Client: The target is an archaeal Roadblock/LAMTOR2 domain-containing protein: MRTNQGKLVVNVAEKDILLKRFVGDFRKISGVEGCVITSSDGAILASDVSGNVNEEELGAITVFSAGIGSQLDSELKLGKLEKIVVEGPDYKIISIQSGPVFVGLSTAANVSVDMISSEVQDIASKLKEVV

The starting nanobody, numbered sequentially like the target, is: QVQLVESGGGLVQPGGSLRLSCAASGFTFSDAIMSWVRQAPGEGFEWVSSITQSGSTFDGDSAKGRFTTSRDDAKNTLYLQMSNLQPEDTGVYYCATFRFPPPGTFRISWGQGTQVTVSS

Predicted complex (target, then binder):
Amino acid sequence: MRTNQGKLVVNVAEKDILLKRFVGDFRKISGVEGCVITSSDGAILASDVSGNVNEEELGAITVFSAGIGSQLDSELKLGKLEKIVVEGPDYKIISIQSGPVFVGLSTAANVSVDMISSEVQDIASKLKEVV
Amino acid sequence: QVQLVESGGGLVQPGGSLRLSCAASGFTFSDAIMSWVRQAPGEGFEWVSSITQSGSTFDGDSAKGRFTTSRDDAKNTLYLQMSNLQPEDTGVYYCATFRFPPPGTFRISWGQGTQVTVSS
Repeated sequence: MRTNQGKLVVNVAEKDILLKRFVGDFRKISGVEGCVITSSDGAILASDVSGNVNEEELGAITVFSAGIGSQLDSELKLGKLEKIVVEGPDYKIISIQSGPVFVGLSTAANVSVDMISSEVQDIASKLKEVV
Repeated sequence: QVQLVESGGGLVQPGGSLRLSCAASGFTFSDAIMSWVRQAPGEGFEWVSSITQSGSTFDGDSAKGRFTTSRDDAKNTLYLQMSNLQPEDTGVYYCATFRFPPPGTFRISWGQGTQVTVSS
């Protein structure tokens, strides 16, 4: 393991590889058709989507829903917001903040968020530890 | 099934006014927080305003002083009165409902949107 300038360059490459692994792990959850990890500014840091999922749209909805959810949570003093579920007629999007990044998952409308919630949260908690 | 149907959009000149409506069904409207959200062409989504179950409003920066959000729980309808519209207000305006069935989870449903175009 290198320190100083060499460590910084190697750590950037390791972070990219780790983020790609995390999107793959989310994507393996039964019913998940797309996954993005974004910065707070909305930049897509990693993605793994099926052909029917537009990653730019998924990223935009992920960051937006997190922003409005945070604003409403603050205004209503709800505390402990853990996830946001956006329900459309043909799909669902699950938005989760993991430390400084946001995770967006796309599923078909008939997928039960409650049934996959444990797997989603487990991976999101591990992601939070490395970002 | 939650349904949200926006209406009242159209073409207006700068400085003009529009009133948007959102007809809601499939949930207990009086228990929900309702919001207006917009998306300009080629841009991300922007929060416009929210109105709580008690009628308290929270406005985004772009809406302050020009837009008024209201609700009529007897008619299951959300309204947005927009005044002094400018070209920057052009976009698709969406009605959204925020529901909180379990703690720690927001459930959001939205409509198909209504187009607002501000142009000379």

Consultant: All structures and effects here come from prediction, with no binding measured.

Client: What does Phe106Tyr+Arg107Ser do in the nanobody's CDR3?

Consultant: Phe106 lies against target Gly69, Leu72, Asp73, Leu78, Leu81 and Ile84, while Arg107 forms a salt bridge with target Glu87. Predicted affinity is essentially unchanged, so the start remains the reference. Tyr106 hydrogen-bonds to Asp73 but leaves Leu72 and Ile84, and Ser107 loses the bridge. Gains and losses may cancel.

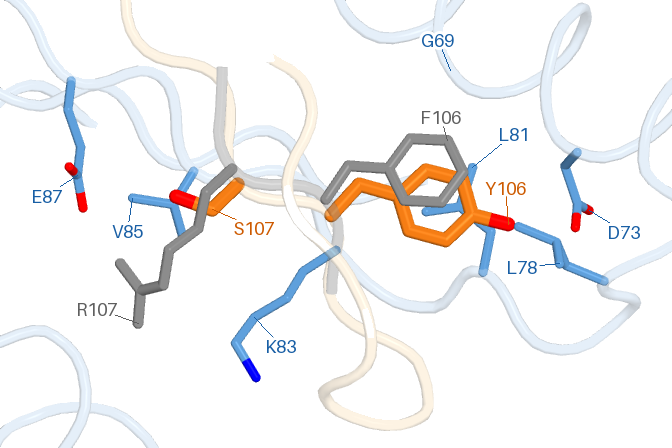
Phe106Tyr+Arg107Ser near target Asp73 and Glu87, with old side chains gray, new ones orange and target residues blue. The close-ups each come from a single predicted structure, whose polar contacts are dashed; some don't hold up in repeat predictions, and the text doesn't count them.

Client: And Ile33Thr+Gly104Phe?

Consultant: Ile33 in CDR1 touches target Leu76, and Gly104 in CDR3 makes backbone hydrogen bonds with target Glu82 and Lys83. The variant is expected to be a weaker binder and is dropped. Its placement is uncertain, though glycine may permit a backbone shape that phenylalanine resists.

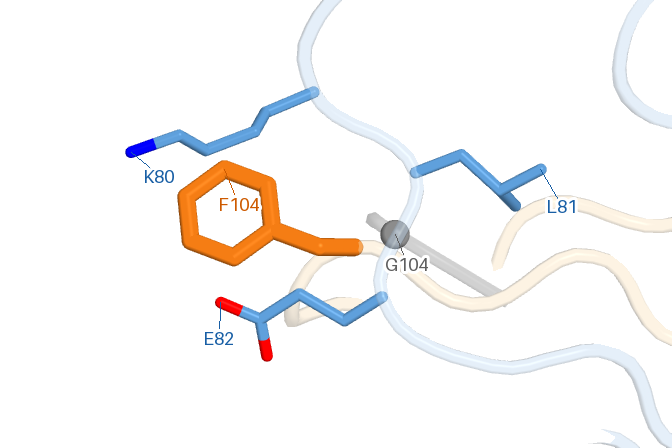
Gly104Phe beside target Lys80, Leu81 and Glu82.

Client: What about Ser50Gly+Thr105Lys?

Consultant: Ser50 in CDR2 grazes target Leu72, while Thr105 rests on target Lys83 and hydrogen-bonds to it. Predicted affinity falls sharply, so the reference stays. No reliable pose emerges, but placing a lysine beside Lys83 could cause charge repulsion.

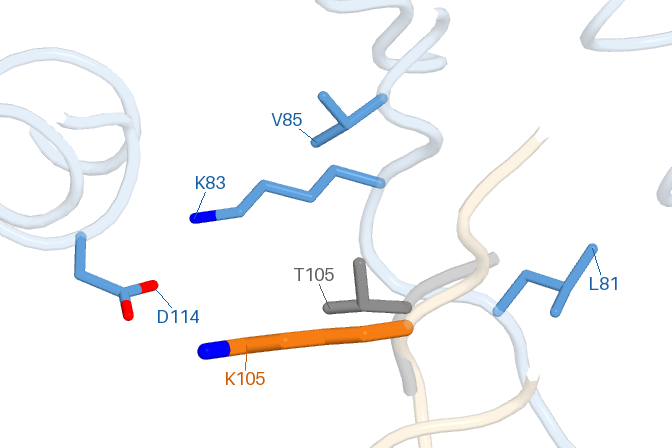
Thr105Lys with target Lys83, Val85 and Asp114.

Client: How does Phe106Leu+Arg107Lys fare?

Consultant: Phe106 reaches from the target's helix to its strand, where its backbone pairs with Lys83 and Val85, and Arg107 bridges to target Glu87. The pair is predicted to strengthen binding and becomes the reference. Leu106 keeps the pairing and touches Leu81 and Ile84, Lys107 keeps the bridge, and binder Trp110 gains a backbone hydrogen bond to Glu87. The smaller leucine may let CDR3 settle along the strand.

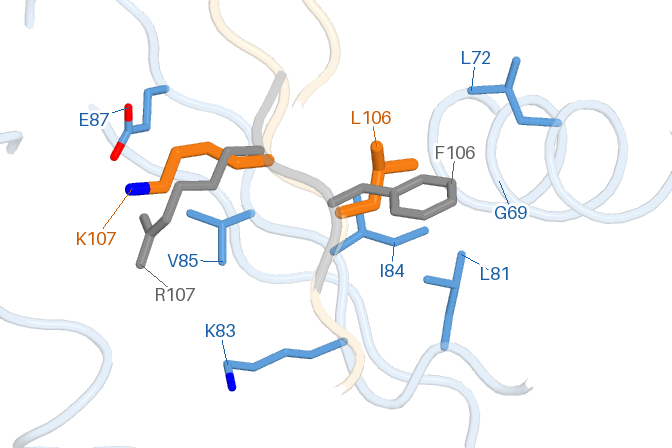
Phe106Leu+Arg107Lys with target Leu81, Ile84 and Glu87.

Client: What happens with Phe98Tyr+Lys107Tyr?

Consultant: Phe98 in CDR3 contacts target Ile68 and Leu72, and Lys107 pairs with target Glu87. This is expected to be a much stronger binder, and both mutations join the reference. Tyr98 only brushes Ile68, while Tyr107 lies across Val85 and Glu87. Binder Leu106 and Ile108 now reach Leu72 and Ile68 respectively, and framework Gln39 hydrogen-bonds to target Glu57. Covering the strand may be worth more than an exposed salt bridge, though neither mutation is tested alone.

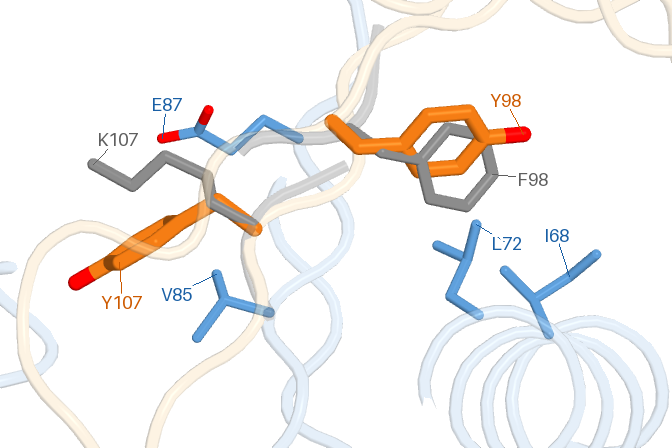
Phe98Tyr+Lys107Tyr with target Ile68, Leu72, Val85 and Glu87.

Client: Where does Leu106Tyr+Ile108Asn lead?

Consultant: Leu106 touches target Leu72 and Ile84, and Ile108 nestles among target Ser65, Ile68, Ile84 and Val86. The pair is predicted to diminish binding greatly and is discarded. The model cannot place it with confidence, but burying polar asparagine in that mostly hydrophobic groove would probably be costly.

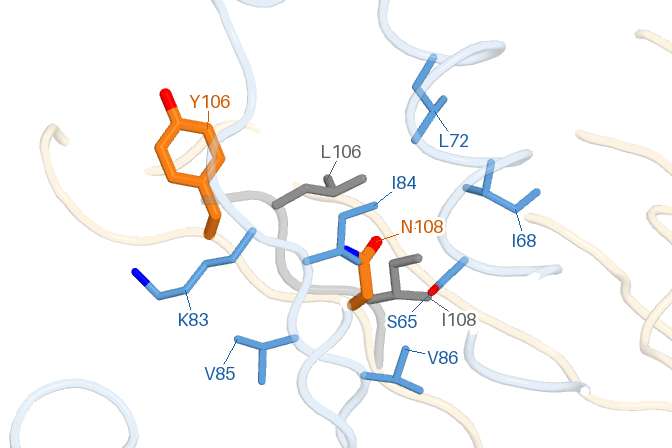
Leu106Tyr+Ile108Asn laid onto the reference's pose, near target Ile68, Leu72, Ile84 and Val86.

Client: And Leu106Tyr+Ile108Leu?

Consultant: Both original side chains fit between the target's helix and strand, sharing Ile84. The variant is far inferior by the score, so neither mutation is kept. Tyr106 hydrogen-bonds to Asp73 but leaves Leu72, Leu108 leaves Ile68, and both lose Ile84. A new polar bond apparently cannot repay that lost packing.

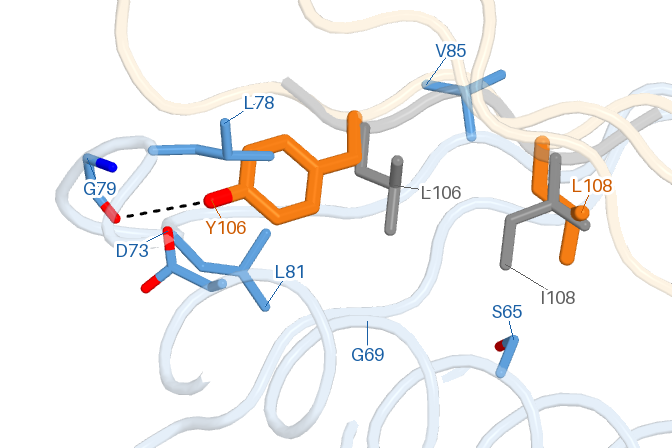
Leu106Tyr+Ile108Leu with target Ser65, Asp73 and Leu81.

Client: What does Thr105Val+Ile108Trp do?

Consultant: Thr105 hydrogen-bonds to target Lys83, and Ile108 fills the groove beside target Ile84. Predicted affinity falls steeply, and the reference stands. Valine lacks the hydroxyl for that bond. Trp108 reaches target Phe64 but loses Ile84, while binder Trp110 loses Phe64, suggesting that the large ring crowds its neighbor.

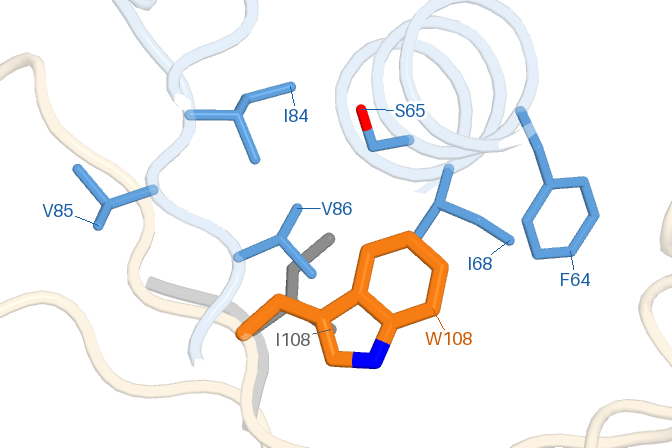
Ile108Trp with target Phe64, Ile68, Ile84 and Val86.

Client: How about Ile108Met+Ser109Asn?

Consultant: Ile108 contacts both groove walls, and Ser109 hydrogen-bonds to target Glu87. This is expected to be a far weaker binder and is set aside. Met108 retains its backbone bonds to target Val85 and Glu87 but no steady packing, and Asn109 scarcely meets Glu87. Flexible methionine may fill the space less well than branched isoleucine.

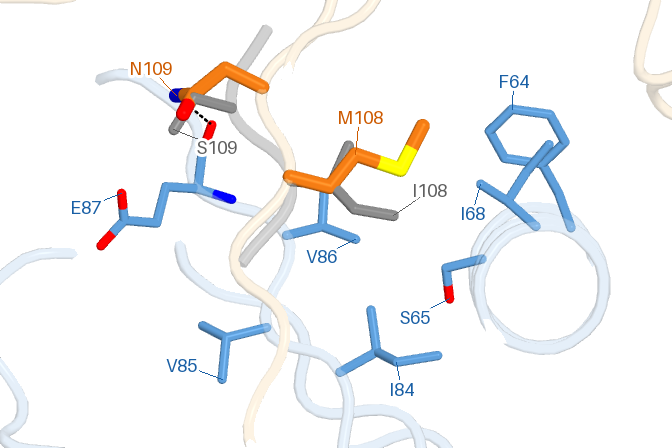
Ile108Met+Ser109Asn with target Ile68, Val86 and Glu87.

Client: What comes of Leu106Phe+Tyr107Phe?

Consultant: Leu106 sits on target Leu72 and Ile84, and Tyr107 on target Val85 and Glu87. The pair is predicted to weaken binding substantially and is not kept. Phe106 touches more of the target and Phe107 keeps the same partners, but binder Ile108 loses Ile68. Crowding or the missing hydroxyl could matter, though the contacts hardly explain so large a drop.

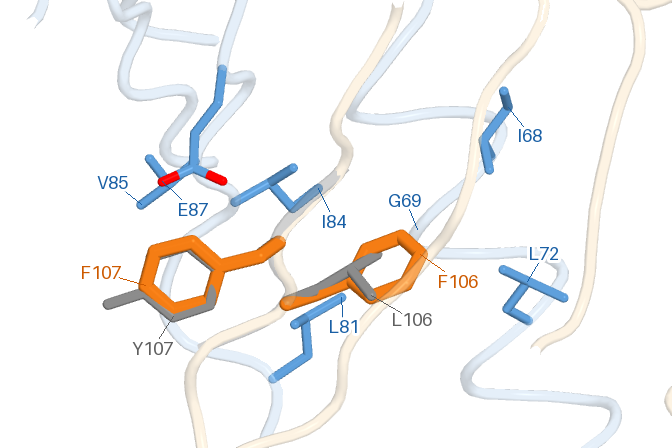
Leu106Phe+Tyr107Phe with target Ile68, Leu72, Val85 and Glu87.

Client: And Leu106Thr+Ser109Thr?

Consultant: Leu106 links target Leu72 and Ile84, while Ser109 bonds to target Glu87. Predicted affinity falls a long way, leaving the reference in place. Thr109 preserves its hydrogen bond, but Thr106 keeps only the backbone pairing. Threonine is probably too short and polar for this pocket.

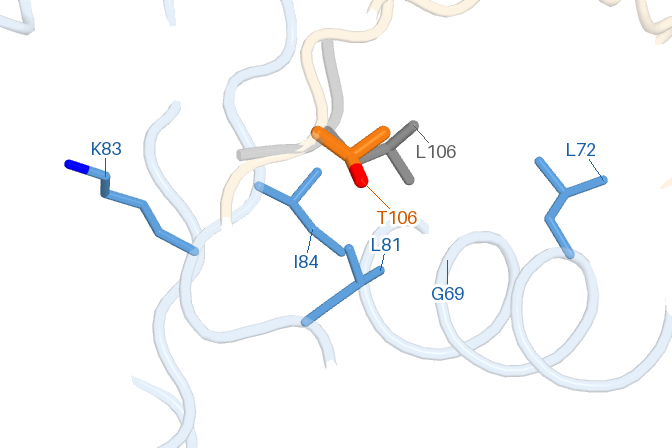
Leu106Thr with target Leu72, Leu81 and Ile84.

Client: How does Tyr98Leu+Leu106Tyr compare?

Consultant: Tyr98 skims target Ile68, and Leu106 meets target Leu72 and Ile84. By the score this is greatly inferior, so it is dropped. Leu98 makes only glancing contact, and Tyr106 again gains Asp73 while losing Leu72. Binder Ile108 loses Ile68 and Gln39 loses Glu57, hinting that the whole nanobody shifts.

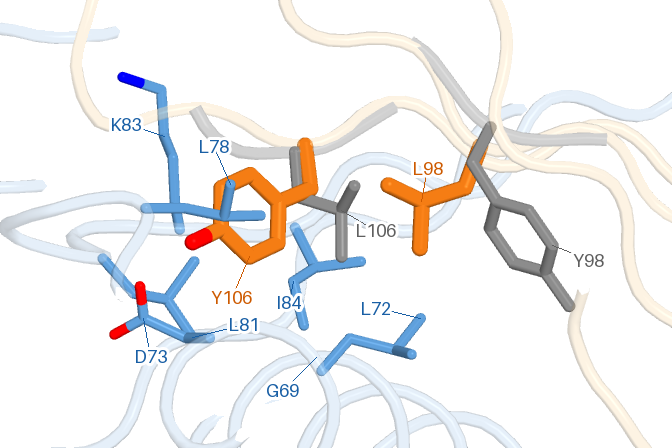
Tyr98Leu+Leu106Tyr near target Leu72, Asp73 and Ile84.

Client: What about Tyr98Leu+Ile108Leu?

Consultant: Tyr98 lies at the edge of target Ile68, while Ile108 touches target Ser65, Ile68, Ile84 and Val86. A much weaker binder is expected, and the reference holds. Leu98 reaches Leu72, but Leu108 packs only against Val86. Leucine branches farther from the backbone than isoleucine, which may suit this groove poorly.

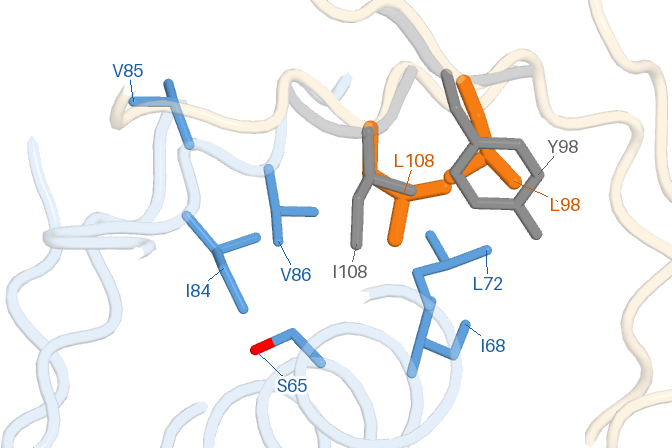
Tyr98Leu+Ile108Leu with target Ile68, Leu72 and Val86.

Client: What follows from Tyr98Phe+Phe100Pro?

Consultant: Tyr98 lightly touches target Ile68, and Phe100 leans on target Leu78. The pair is predicted to diminish binding markedly and is discarded. Phe98 contacts Ile68 and Leu72, but Pro100 has no lasting partner, and binder Leu106 and Ile108 lose some packing. Proline may both uncover Leu78 and reshape CDR3.

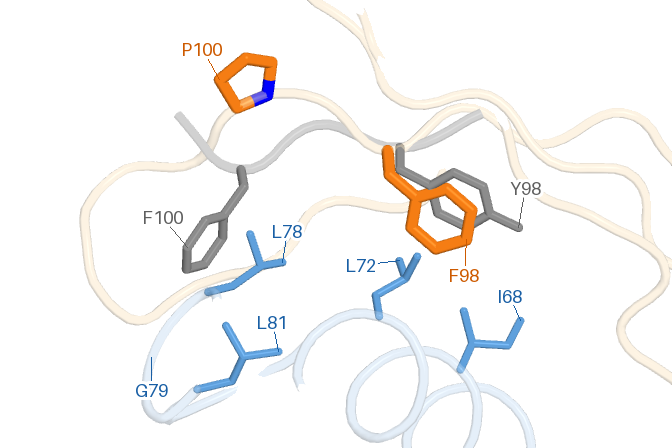
Tyr98Phe+Phe100Pro with target Ile68, Leu72 and Leu78.

Client: And Leu106Trp+Ile108Leu?

Consultant: The two original residues flank target Ile84 in the groove. Predicted affinity falls heavily, so neither mutation carries forward. Trp106 spreads toward target Asp73 and Leu78, both positions lose Ile84, and binder Trp110 loses its backbone bond to Glu87. The bulk may pry CDR3 away from the strand.

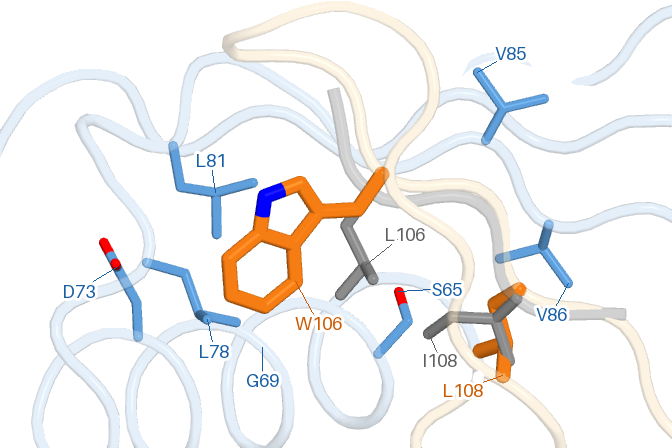
Leu106Trp+Ile108Leu with target Asp73, Leu78 and Val86.

Client: What does Ile33Leu+Thr52Asn do?

Consultant: In the reference, neither Ile33 in CDR1 nor Thr52 in CDR2 steadily touches the target. The pair is predicted to boost binding and becomes the reference. Neither new residue makes steady contact either, but binder Thr105 gains target Val85 and framework Gln112 gains target Pro89. The effect seems indirect, and its cause is unclear.

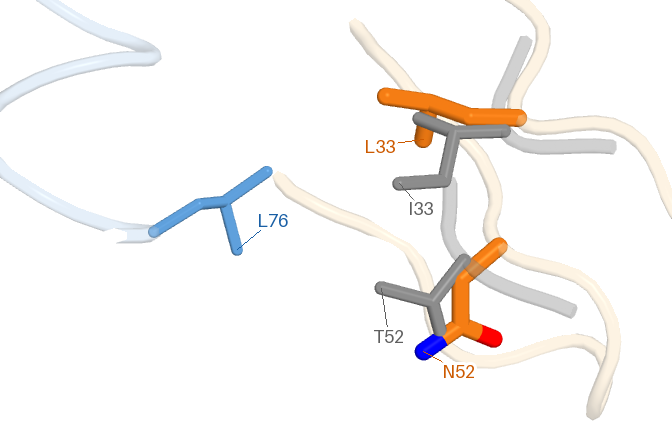
Ile33Leu+Thr52Asn with target Leu76.

Client: How does Arg99Lys+Leu106Asn fare?

Consultant: Arg99 forms a salt bridge with target Glu87, and Leu106 contacts target Leu72 and Ile84. The pair is predicted to weaken binding severely and is not kept. There is no dependable pose, but asparagine likely suits the hydrophobic pocket poorly, and lysine may not reproduce arginine's reach.

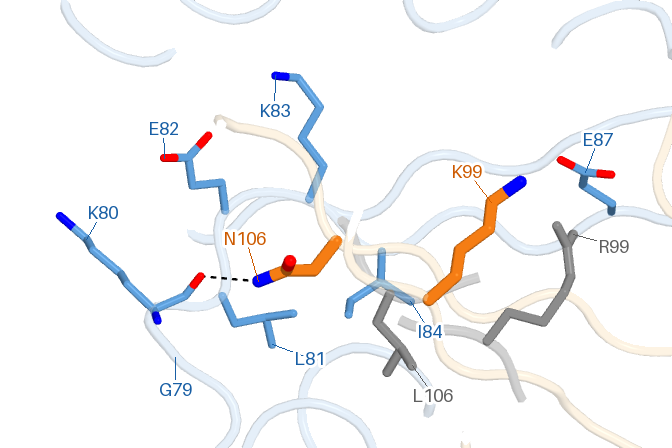
Arg99Lys+Leu106Asn near target Leu81, Ile84 and Glu87.

Client: Which design is best overall?

Consultant: The one from the Ile33Leu+Thr52Asn round, carrying Ile33Leu+Thr52Asn+Phe98Tyr+Phe106Leu+Arg107Tyr. It is expected to be a far stronger binder than the start, and its interface is modelled with confidence: QVQLVESGGGLVQPGGSLRLSCAASGFTFSDALMSWVRQAPGEGFEWVSSINQSGSTFDGDSAKGRFTTSRDDAKNTLYLQMSNLQPEDTGVYYCATYRFPPPGTLYISWGQGTQVTVSS

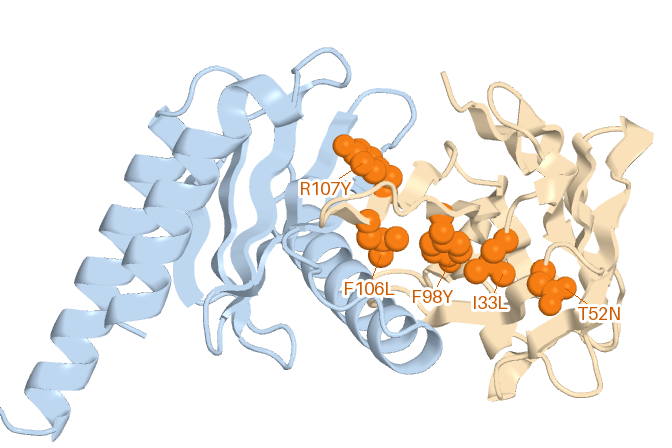
The final complex, with the target pale blue, the binder pale orange and side chains that differ from the start as orange spheres.

Client: What does this target want from a binder?

Consultant: The predictions favor a CDR3 whose backbone, through Gly104, Leu106, Ile108 and adjoining Trp110, pairs along the target from Glu82 to Glu87. Medium-sized hydrophobic side chains, leucine at 106 and isoleucine at 108, fill the groove lined by target Ile68, Leu72, Ile84 and Val86. On the strand's other face, binder Tyr107 covers Val85 and Glu87, Thr105 hydrogen-bonds to Lys83, and Arg99 and Ser109 give Glu87 polar partners.

Around this core, binder Tyr98 rests on target Ile68 and Leu72, and Phe100 on Leu78 and Leu81. Framework Val37, Phe45 and Trp110 cover the helix around target Phe64.

The predictions disfavor polar or bulky residues in the groove, even when they add contacts, and every replacement tried for Ile108. Bulk at binder position 104, positive charge at 105 and proline at 100 also look risky. Since all mutations come in pairs, each single-position preference remains an inference.